Interviewer: What is the target?

Designer: An NADH-dependent dehydrogenase from Staphylococcus, possibly just one domain of it. The binder is an 88-residue minibinder.

Interviewer: The target sequence is: MTKLKVGVIGVGGIAQDRHIPALLKLKDTVSLVAVQDINTVQMIDVAKRFNIPHAVETPSELFKLVDAVVICTPNKFHADLSIEALNHGVHVLCEKPMAMTTEECDRMIEAANKNCKLLTVAYHYRHTDVAITAKKAIESGVVGKPLVARVQAMRRRKVPGWGVFYQ

The starting binder is: SSKEELRRAKDRLIELFKGYEEYVSFLEEIFEILMKDELSDEDKEELIRVVEKMIEVFENEENFSDEEMYVKTFALFALTAIVNAKLQ

Backbone model:
């Protein structure tokens, strides 16, 4: 396998400021080949500014061009887009939160397992070092380590967190 | 050519983790297996074990900056997808 072909769905501020620049730093491992957004003006602008070869009208067109997709849309679209990508044989890295409901999370996990594709959810962003915020996050299990525990639970059920290595 | 592309990916990923000896060791072992023309069942099992261990160590890592976490997370995601393709 040569470079991993990657697309980005949702090219708003976070994608432009963080995800796309990070992917471009990996050009010997990753080829960023496609973007898609419902805001076609923004999509075309992003493709031009970052020299991305394909700005496509639909997610389905994007899935045909790539091995993996980064999903940076509004939260309500995470589950359906991820499931569609997984069903097209495309690996998914989905921005947090994973989904809006536990039922959506279960459907995403089932699709990843069925298709033997990766479903990776969330980056653990460091919160500001405000003592109250840090203490509450650690106690509630929301930030950092609790997300690691959720990924580990998915792996114990043979559900892809970071990778499905089923042949 | 395909082996040359794997070698460039290896060199880039090792540079990304330069100074982090444990991660570099995982990457060396992973790419040693990936560079083989054919993988035995034992090779595939070892590849899975090493990648899973690297991810476990990475997920418990608390010393990377937020920017480092972004780049390294995408790097590990890409590596895992490459490994998954090799296991097919």
């Amino acid at each position: 396998m040569t470079k991993l072909k990657v697309g980005v769905i949702g090219v708003g501020g976070i994608a432009q400021d963080r995800h796309i620049p990070a992917l471009l730093k990996l050009k010997d491992t990753v080829s960023l080949v496609a973007v898609q957004d419902i805001n076609t003006v923004q999509m075309i602008d992003v493709a031009k500014r970052f020299n991305i070869p394909h700005a496509v009208e639909t997610p389905s067109e994007l899935f045909k061009l790539v091995d993996a997709v980064v999903i940076c849309t509004p939260n309500k679209f995470h589950a359906d887009l991820s499931i569609e990508a997984l069903n097209h044989g495309v690996h998914v890295l989905c921005e947090k939160p994973m989904a809006m409901t536990t039922e959506e999370c279960d459907r995403m996990i089932e699709a990843a397992n069925k298709n033997c594709k990766l479903l990776t959810v969330a980056y653990h962003y460091r919160h500001t070092d405000v003592a109250i915020t840090a203490k509450k996050a650690i106690e509630s299990g929301v930030v950092g380590k609790p997300l690691v525990a959720r990924v580990q639970a998915m792996r114990r059920r043979k559900v892809p967190g970071w990778g499905v290595f089923y042949q | 050519s395909s082996k040359e592309e794997l070698r460039r990916a290896k060199d880039r990923l090792i540079e990304l983790f330069k100074g982090y000896e444990e991660y570099v060791s995982f990457l060396e072992e992973i790419f040693e297996i990936l560079m083989k023309d054919e993988l035995s069942d034992e090779d595939k099992e070892e590849l899975i074990r090493v990648v899973e261990k690297m991810i476990e160590v990475f997920e418990n890592e608390e010393n990377f900056s937020d920017e480092e976490m972004y780049v390294k997370t995408f790097a590990l995601f890409a590596l895992t997808a490459i490994v998954n393709a090799k296991l097919q």

What is the site like?

Designer: The binder's fourth helix lies across a largely hydrophobic surface, formed by the target helix bearing His19 and Leu26, strand residues such as His91 and Leu93, and a loop carrying Trp162 and Phe165. Every structure and every effect on binding here is computed, not measured. Each mutant is compared with the parent, the best design so far.

Interviewer: What does p.Leu87Met do to the binder?

Designer: Computed binding goes down. Leu87, late in the fourth helix, rests against the target's Phe165, whereas the mutant cannot be placed reliably. Branched leucine may suit that ring better than flexible methionine.

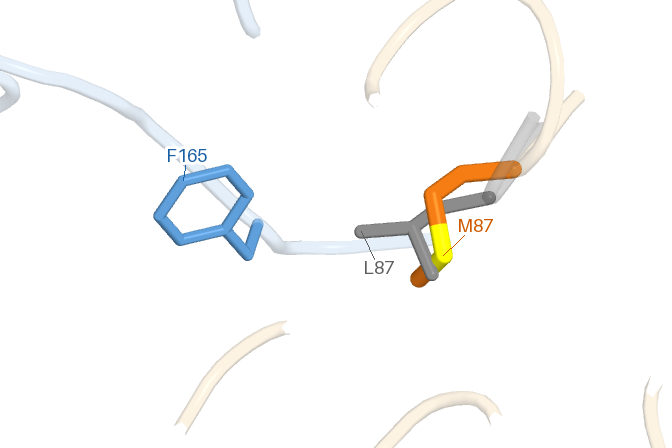
The p.Leu87Met mutant overlaid on the parent's pose near Phe165, with the old side chain gray, the new one orange and target residues blue. In every panel, a dashed line is a polar contact in that particular model; some don't hold up in repeat predictions, and the text doesn't count them.

Interviewer: And p.Phe77Thr, in the same helix?

Designer: It is predicted to be severely damaging. Phe77 covers the target's Ala68, His91, Val92, Leu93, Leu118 and Thr120, and with threonine no dependable pose emerges. A small polar side chain presumably leaves this broad patch unfilled.

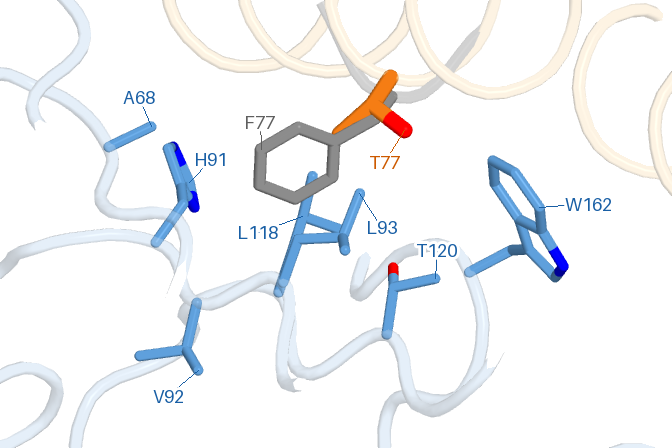
The p.Phe77Thr mutant overlaid on the parent's pose, with target residues including His91, Leu93 and Leu118.

Interviewer: What about p.Leu16Met, in the first helix?

Designer: It is expected to hurt. Leu16 only grazes the target's Leu26, yet the mutant's placement is uncertain. So faint a contact does not explain the loss.

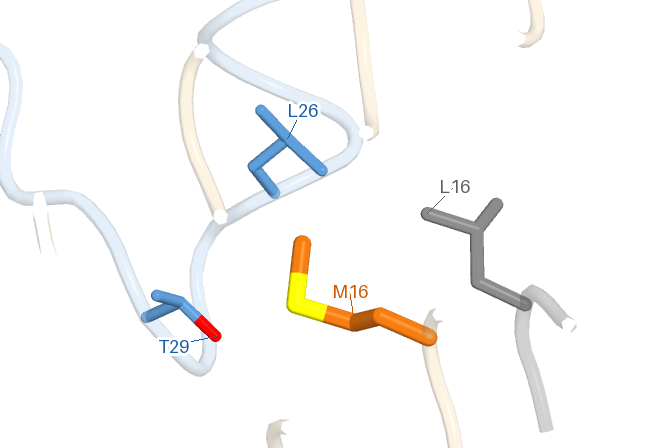
The p.Leu16Met substitution beside the target's Leu26 and Thr29.

Interviewer: How does p.Thr73Val fare?

Designer: It gives a poorer predicted binder. Thr73, in the fourth helix, just brushes the target's Trp162, and the mutant has no trustworthy pose. Valine is similar in shape but lacks the hydroxyl, which might matter, though no hydrogen bond to the target supports that.

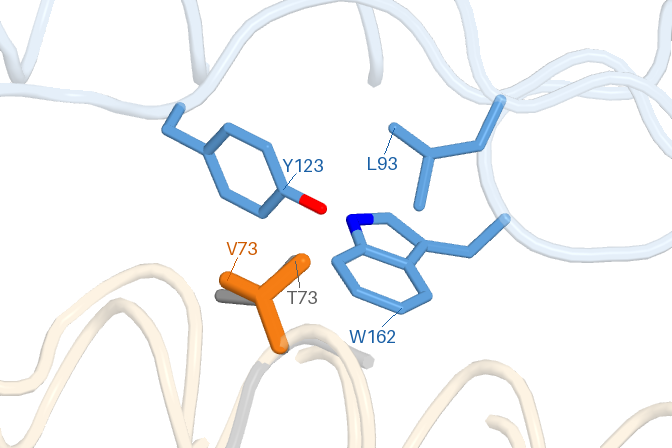
The p.Thr73Val mutant overlaid on the parent's pose near the target's Leu93, Tyr123 and Trp162.

Interviewer: What happens with p.Ala81Ile?

Designer: The modelled interface improves greatly, and this becomes the parent. Ala81, in the fourth helix, meets the target's Leu4 and His91. Isoleucine keeps both and reaches Leu118, probably filling hydrophobic space that a methyl group leaves open. The pose also shifts: the binder's Phe74 leaves His19 and Ala22 for Leu4, Val6 and Leu26, while its Ala75 loses Leu26.

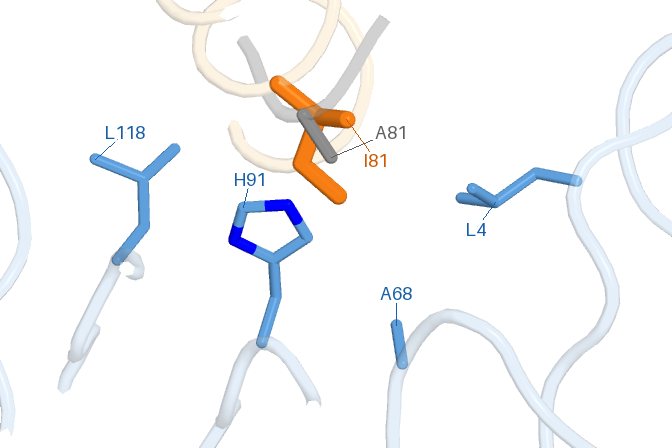
The p.Ala81Ile substitution among the target's Leu4, Ala68, His91 and Leu118.

Interviewer: And p.Asn84Glu, one helical turn along?

Designer: Computed binding falls. Asn84 lies against the target's Leu118 and Phe165, whereas glutamate merely skims His91, Cys116, Lys117 and Leu118 in a shifted pose. It forms no salt bridge with Lys117, so its charge may go uncompensated beside a nonpolar surface.

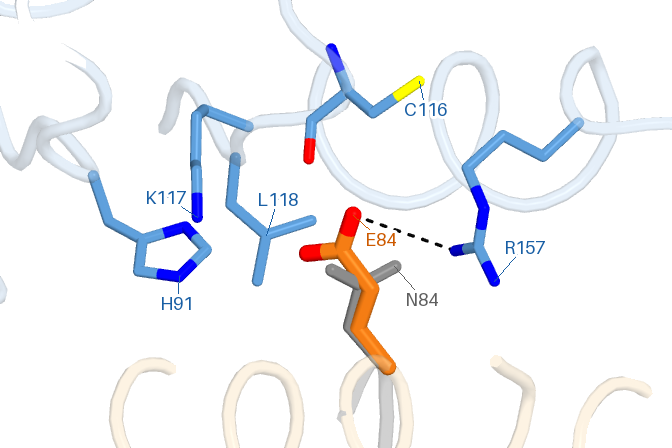
The p.Asn84Glu substitution near the target's His91, Lys117 and Leu118, with the parent overlaid on the new pose.

Interviewer: What does p.Glu62Ala do?

Designer: It is predicted to be tolerated, and the parent stays. Glu62, in the loop before the fourth helix, lightly touches the target's Arg126 and His127, while alanine sits against His127. The acid seems to contribute little in this pose.

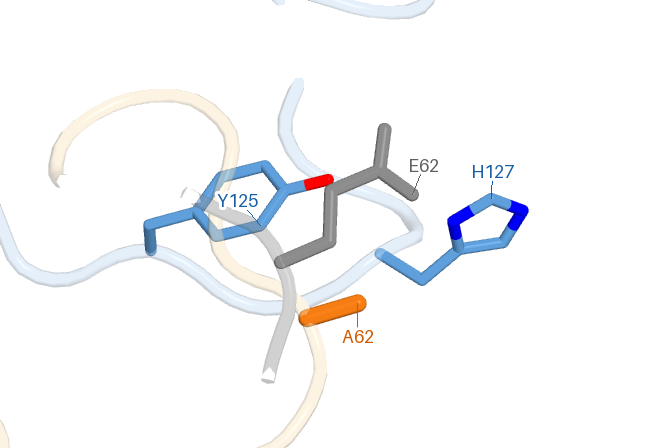
The p.Glu62Ala substitution beside the target's Tyr125 and His127.

Interviewer: How about p.Leu16Phe?

Designer: The modelled interface deteriorates. Phenylalanine makes fuller contact with the target's Leu26 than leucine does, so more contact is not automatically better. Since methionine also loses, leucine may fit the binder's own helical packing best, but that is an inference.

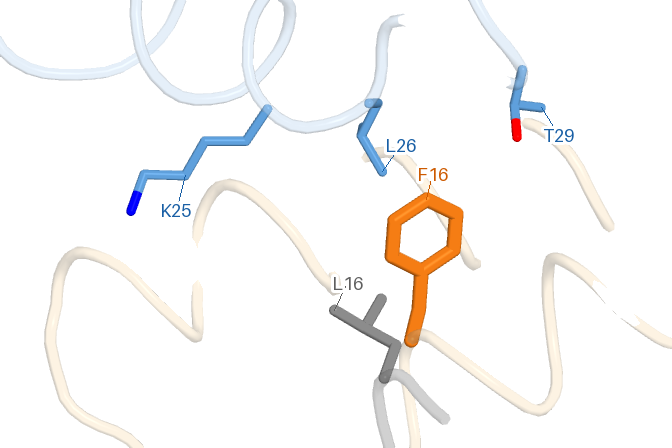
The p.Leu16Phe substitution near the target's Lys25, Leu26 and Thr29.

Interviewer: And p.Thr73Phe?

Designer: That is expected to hurt. In this parent, Thr73 skirts the target's Leu93, Ala122 and Tyr123. Phenylalanine presses on Leu93 and Ala122, and the pose moves, undoing the contacts that the binder's Phe74 gains with Ile81. Bulk may contribute, but valine loses too, suggesting a preference for something both small and polar.

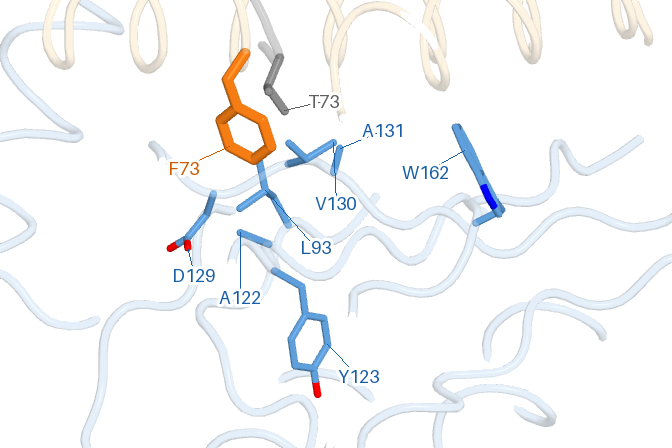
The p.Thr73Phe substitution with target residues including Leu93, Ala122 and Tyr123.

Interviewer: What comes of p.Phe74His, next door?

Designer: It is predicted to be advantageous, and is carried forward with Ile81. Phe74 sits among the target's Leu4, Val6, Leu23, Leu26, Val30, Val70 and Leu93. Histidine keeps Leu23 and Val70 and hydrogen bonds to His19, so a ring with a polar partner apparently outweighs wider greasy contact. The pose shifts as well, and the binder's Glu5 gains a hydrogen bond to the target's Thr2 backbone.

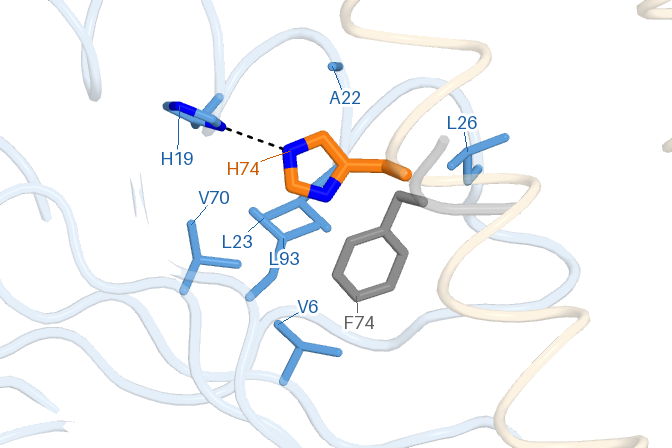
The p.Phe74His substitution with target residues including His19, Leu23 and Val70.

Interviewer: What about p.Ser2Asn, at the start of the first helix?

Designer: Computed binding is essentially unchanged, so it is not kept. Ser2 has only a glancing contact with the target's Met1, and asparagine has no persistent partner. Elsewhere, the binder's Asn84 gains a hydrogen bond to the Tyr166 backbone, while its Tyr70 loses His124.

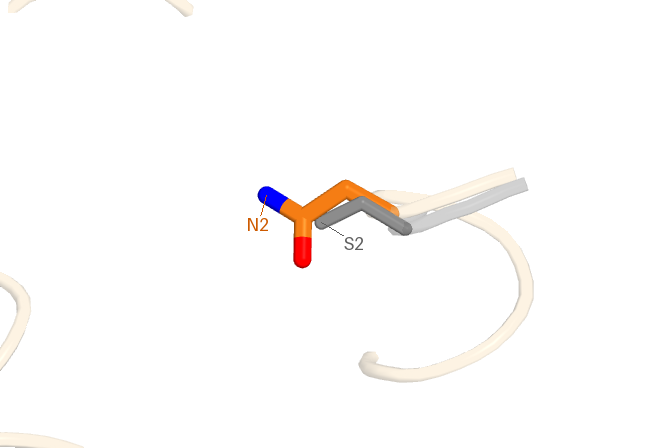
The p.Ser2Asn substitution, with the parent overlaid on the new pose and no target residue near enough to draw.

Interviewer: How does p.Asn84Phe compare?

Designer: It is predicted to be tolerated, without displacing the parent. Asn84 now contacts the target's Leu118, and phenylalanine adds His91, Cys116, Lys117 and Phe165. However, the pose shifts, and the binder's Glu5 and Arg12 lose hydrogen bonds to the target backbone, perhaps cancelling the gain. Given the glutamate result, this position seems more sensitive to negative charge than to size.

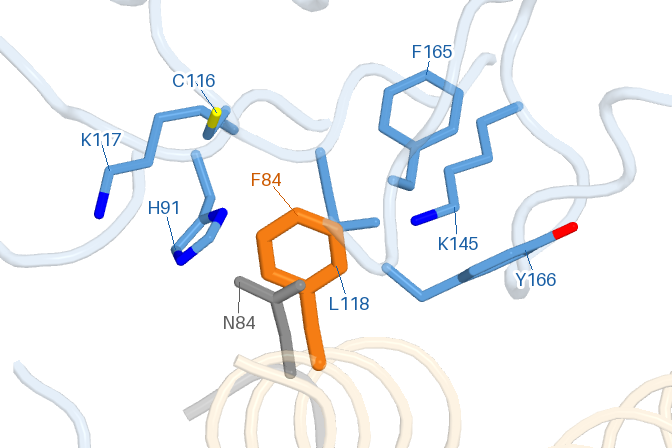
The p.Asn84Phe substitution with target residues including His91, Leu118 and Phe165.

Interviewer: And p.Glu5Gln, in the first helix?

Designer: Computed binding goes up, making this the new parent. Glu5 hydrogen bonds to the backbone of the target's Met1 and Thr2. Glutamine still lies against both, but bonds to the Asp28 backbone instead. A neutral amide can donate a hydrogen bond and probably sits more comfortably near that acid. The binder's Leu6 also gains contact with Met1, Tyr70 with Ile14 and Val71 with Lys25, while Ala75 loses Leu26.

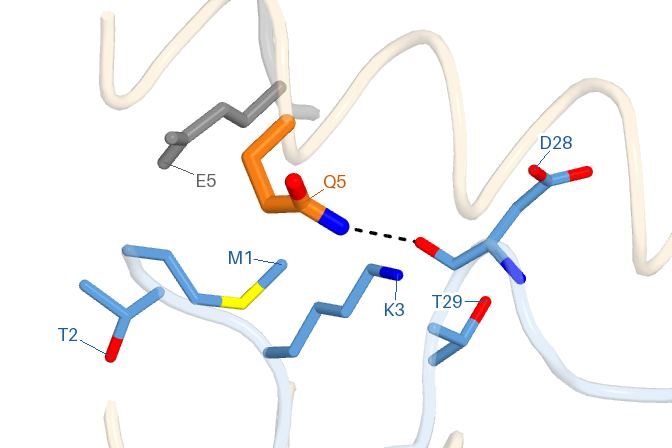
The p.Glu5Gln substitution near the target's Met1, Thr2 and Asp28.

Interviewer: What does p.Phe77Met do?

Designer: It makes a poorer predicted binder. Methionine retains the target's His91, Leu93 and Thr120 but gives up Ala68 and Val92, and the salt bridge from the binder's Asp66 to Arg18 disappears. Together with the threonine result, this suggests the patch needs a broad ring as well as hydrophobicity.

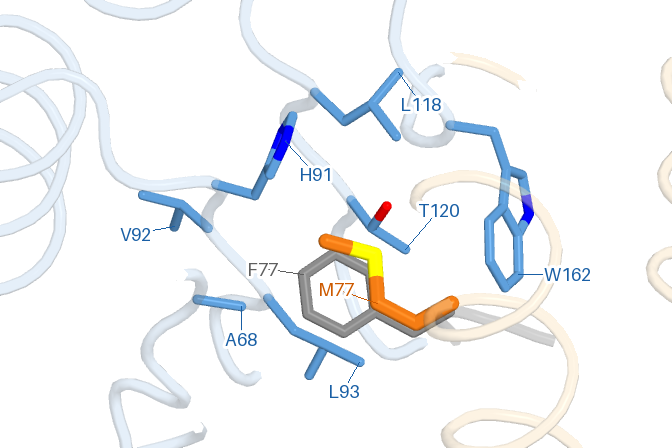
The p.Phe77Met substitution with target residues including Ala68, His91, Val92 and Leu93.

Interviewer: And p.Ser2Asn on this parent?

Designer: It is again predicted to be tolerated, and is not adopted. Serine now hydrogen bonds to the backbone of the target's Met1, and asparagine does the same, so either small polar residue seems to serve.

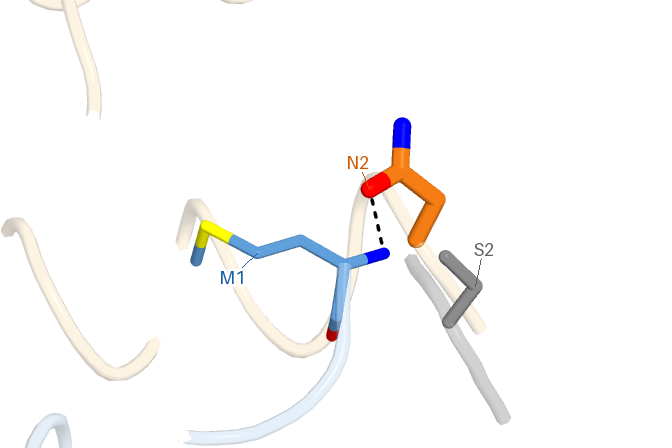
The p.Ser2Asn substitution beside the target's Met1.

Interviewer: Which design comes out best?

Designer: The one with p.Glu5Gln+p.Phe74His+p.Ala81Ile, a far better predicted binder than the start, with a confidently modelled interface. Its sequence is: SSKEQLRRAKDRLIELFKGYEEYVSFLEEIFEILMKDELSDEDKEELIRVVEKMIEVFENEENFSDEEMYVKTHALFALTIIVNAKLQ

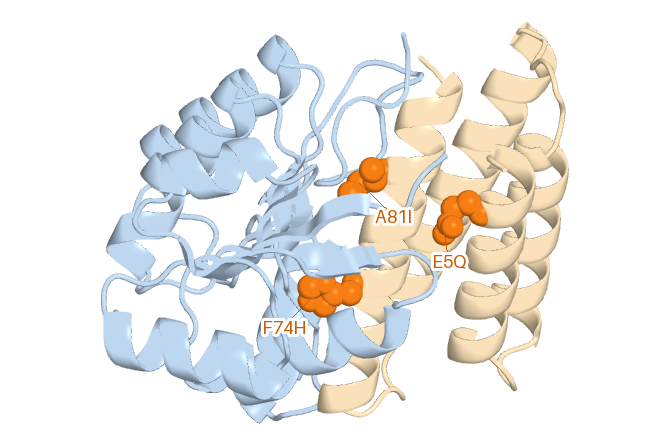
The final complex, with the target pale blue, the binder pale orange and the changed side chains as orange spheres.

Interviewer: So what does this target want from a binder?

Designer: The predictions favor an interface centred on the binder's fourth helix. That means an aromatic ring at 77 over the target's His91 and Leu93, a branched hydrophobic residue at 81 reaching Leu4 and Leu118, and a hydrogen-bonding ring at 74 facing His19. In the first helix, they favor a neutral amide at 5, near the target's Asp28.

Around that core, the modelled binder holds the target's Trp162 and Phe165 with Ile48, Val51, Ile55, Leu76, Thr80, Val83 and Leu87. Its Glu62, Asp66 and Glu67 pair with Lys135, Arg18 and Lys25, though these salt bridges are untested in the final design. Position 2 accepts serine or asparagine, and position 62 tolerates alanine in an earlier parent.

The predictions argue against giving up the ring at 77, putting an acid at 84, swapping Thr73 for valine or phenylalanine, and replacing Leu16 with methionine or phenylalanine or Leu87 with methionine. They favor side chains that match the local shape and polarity over those that simply touch more of the target.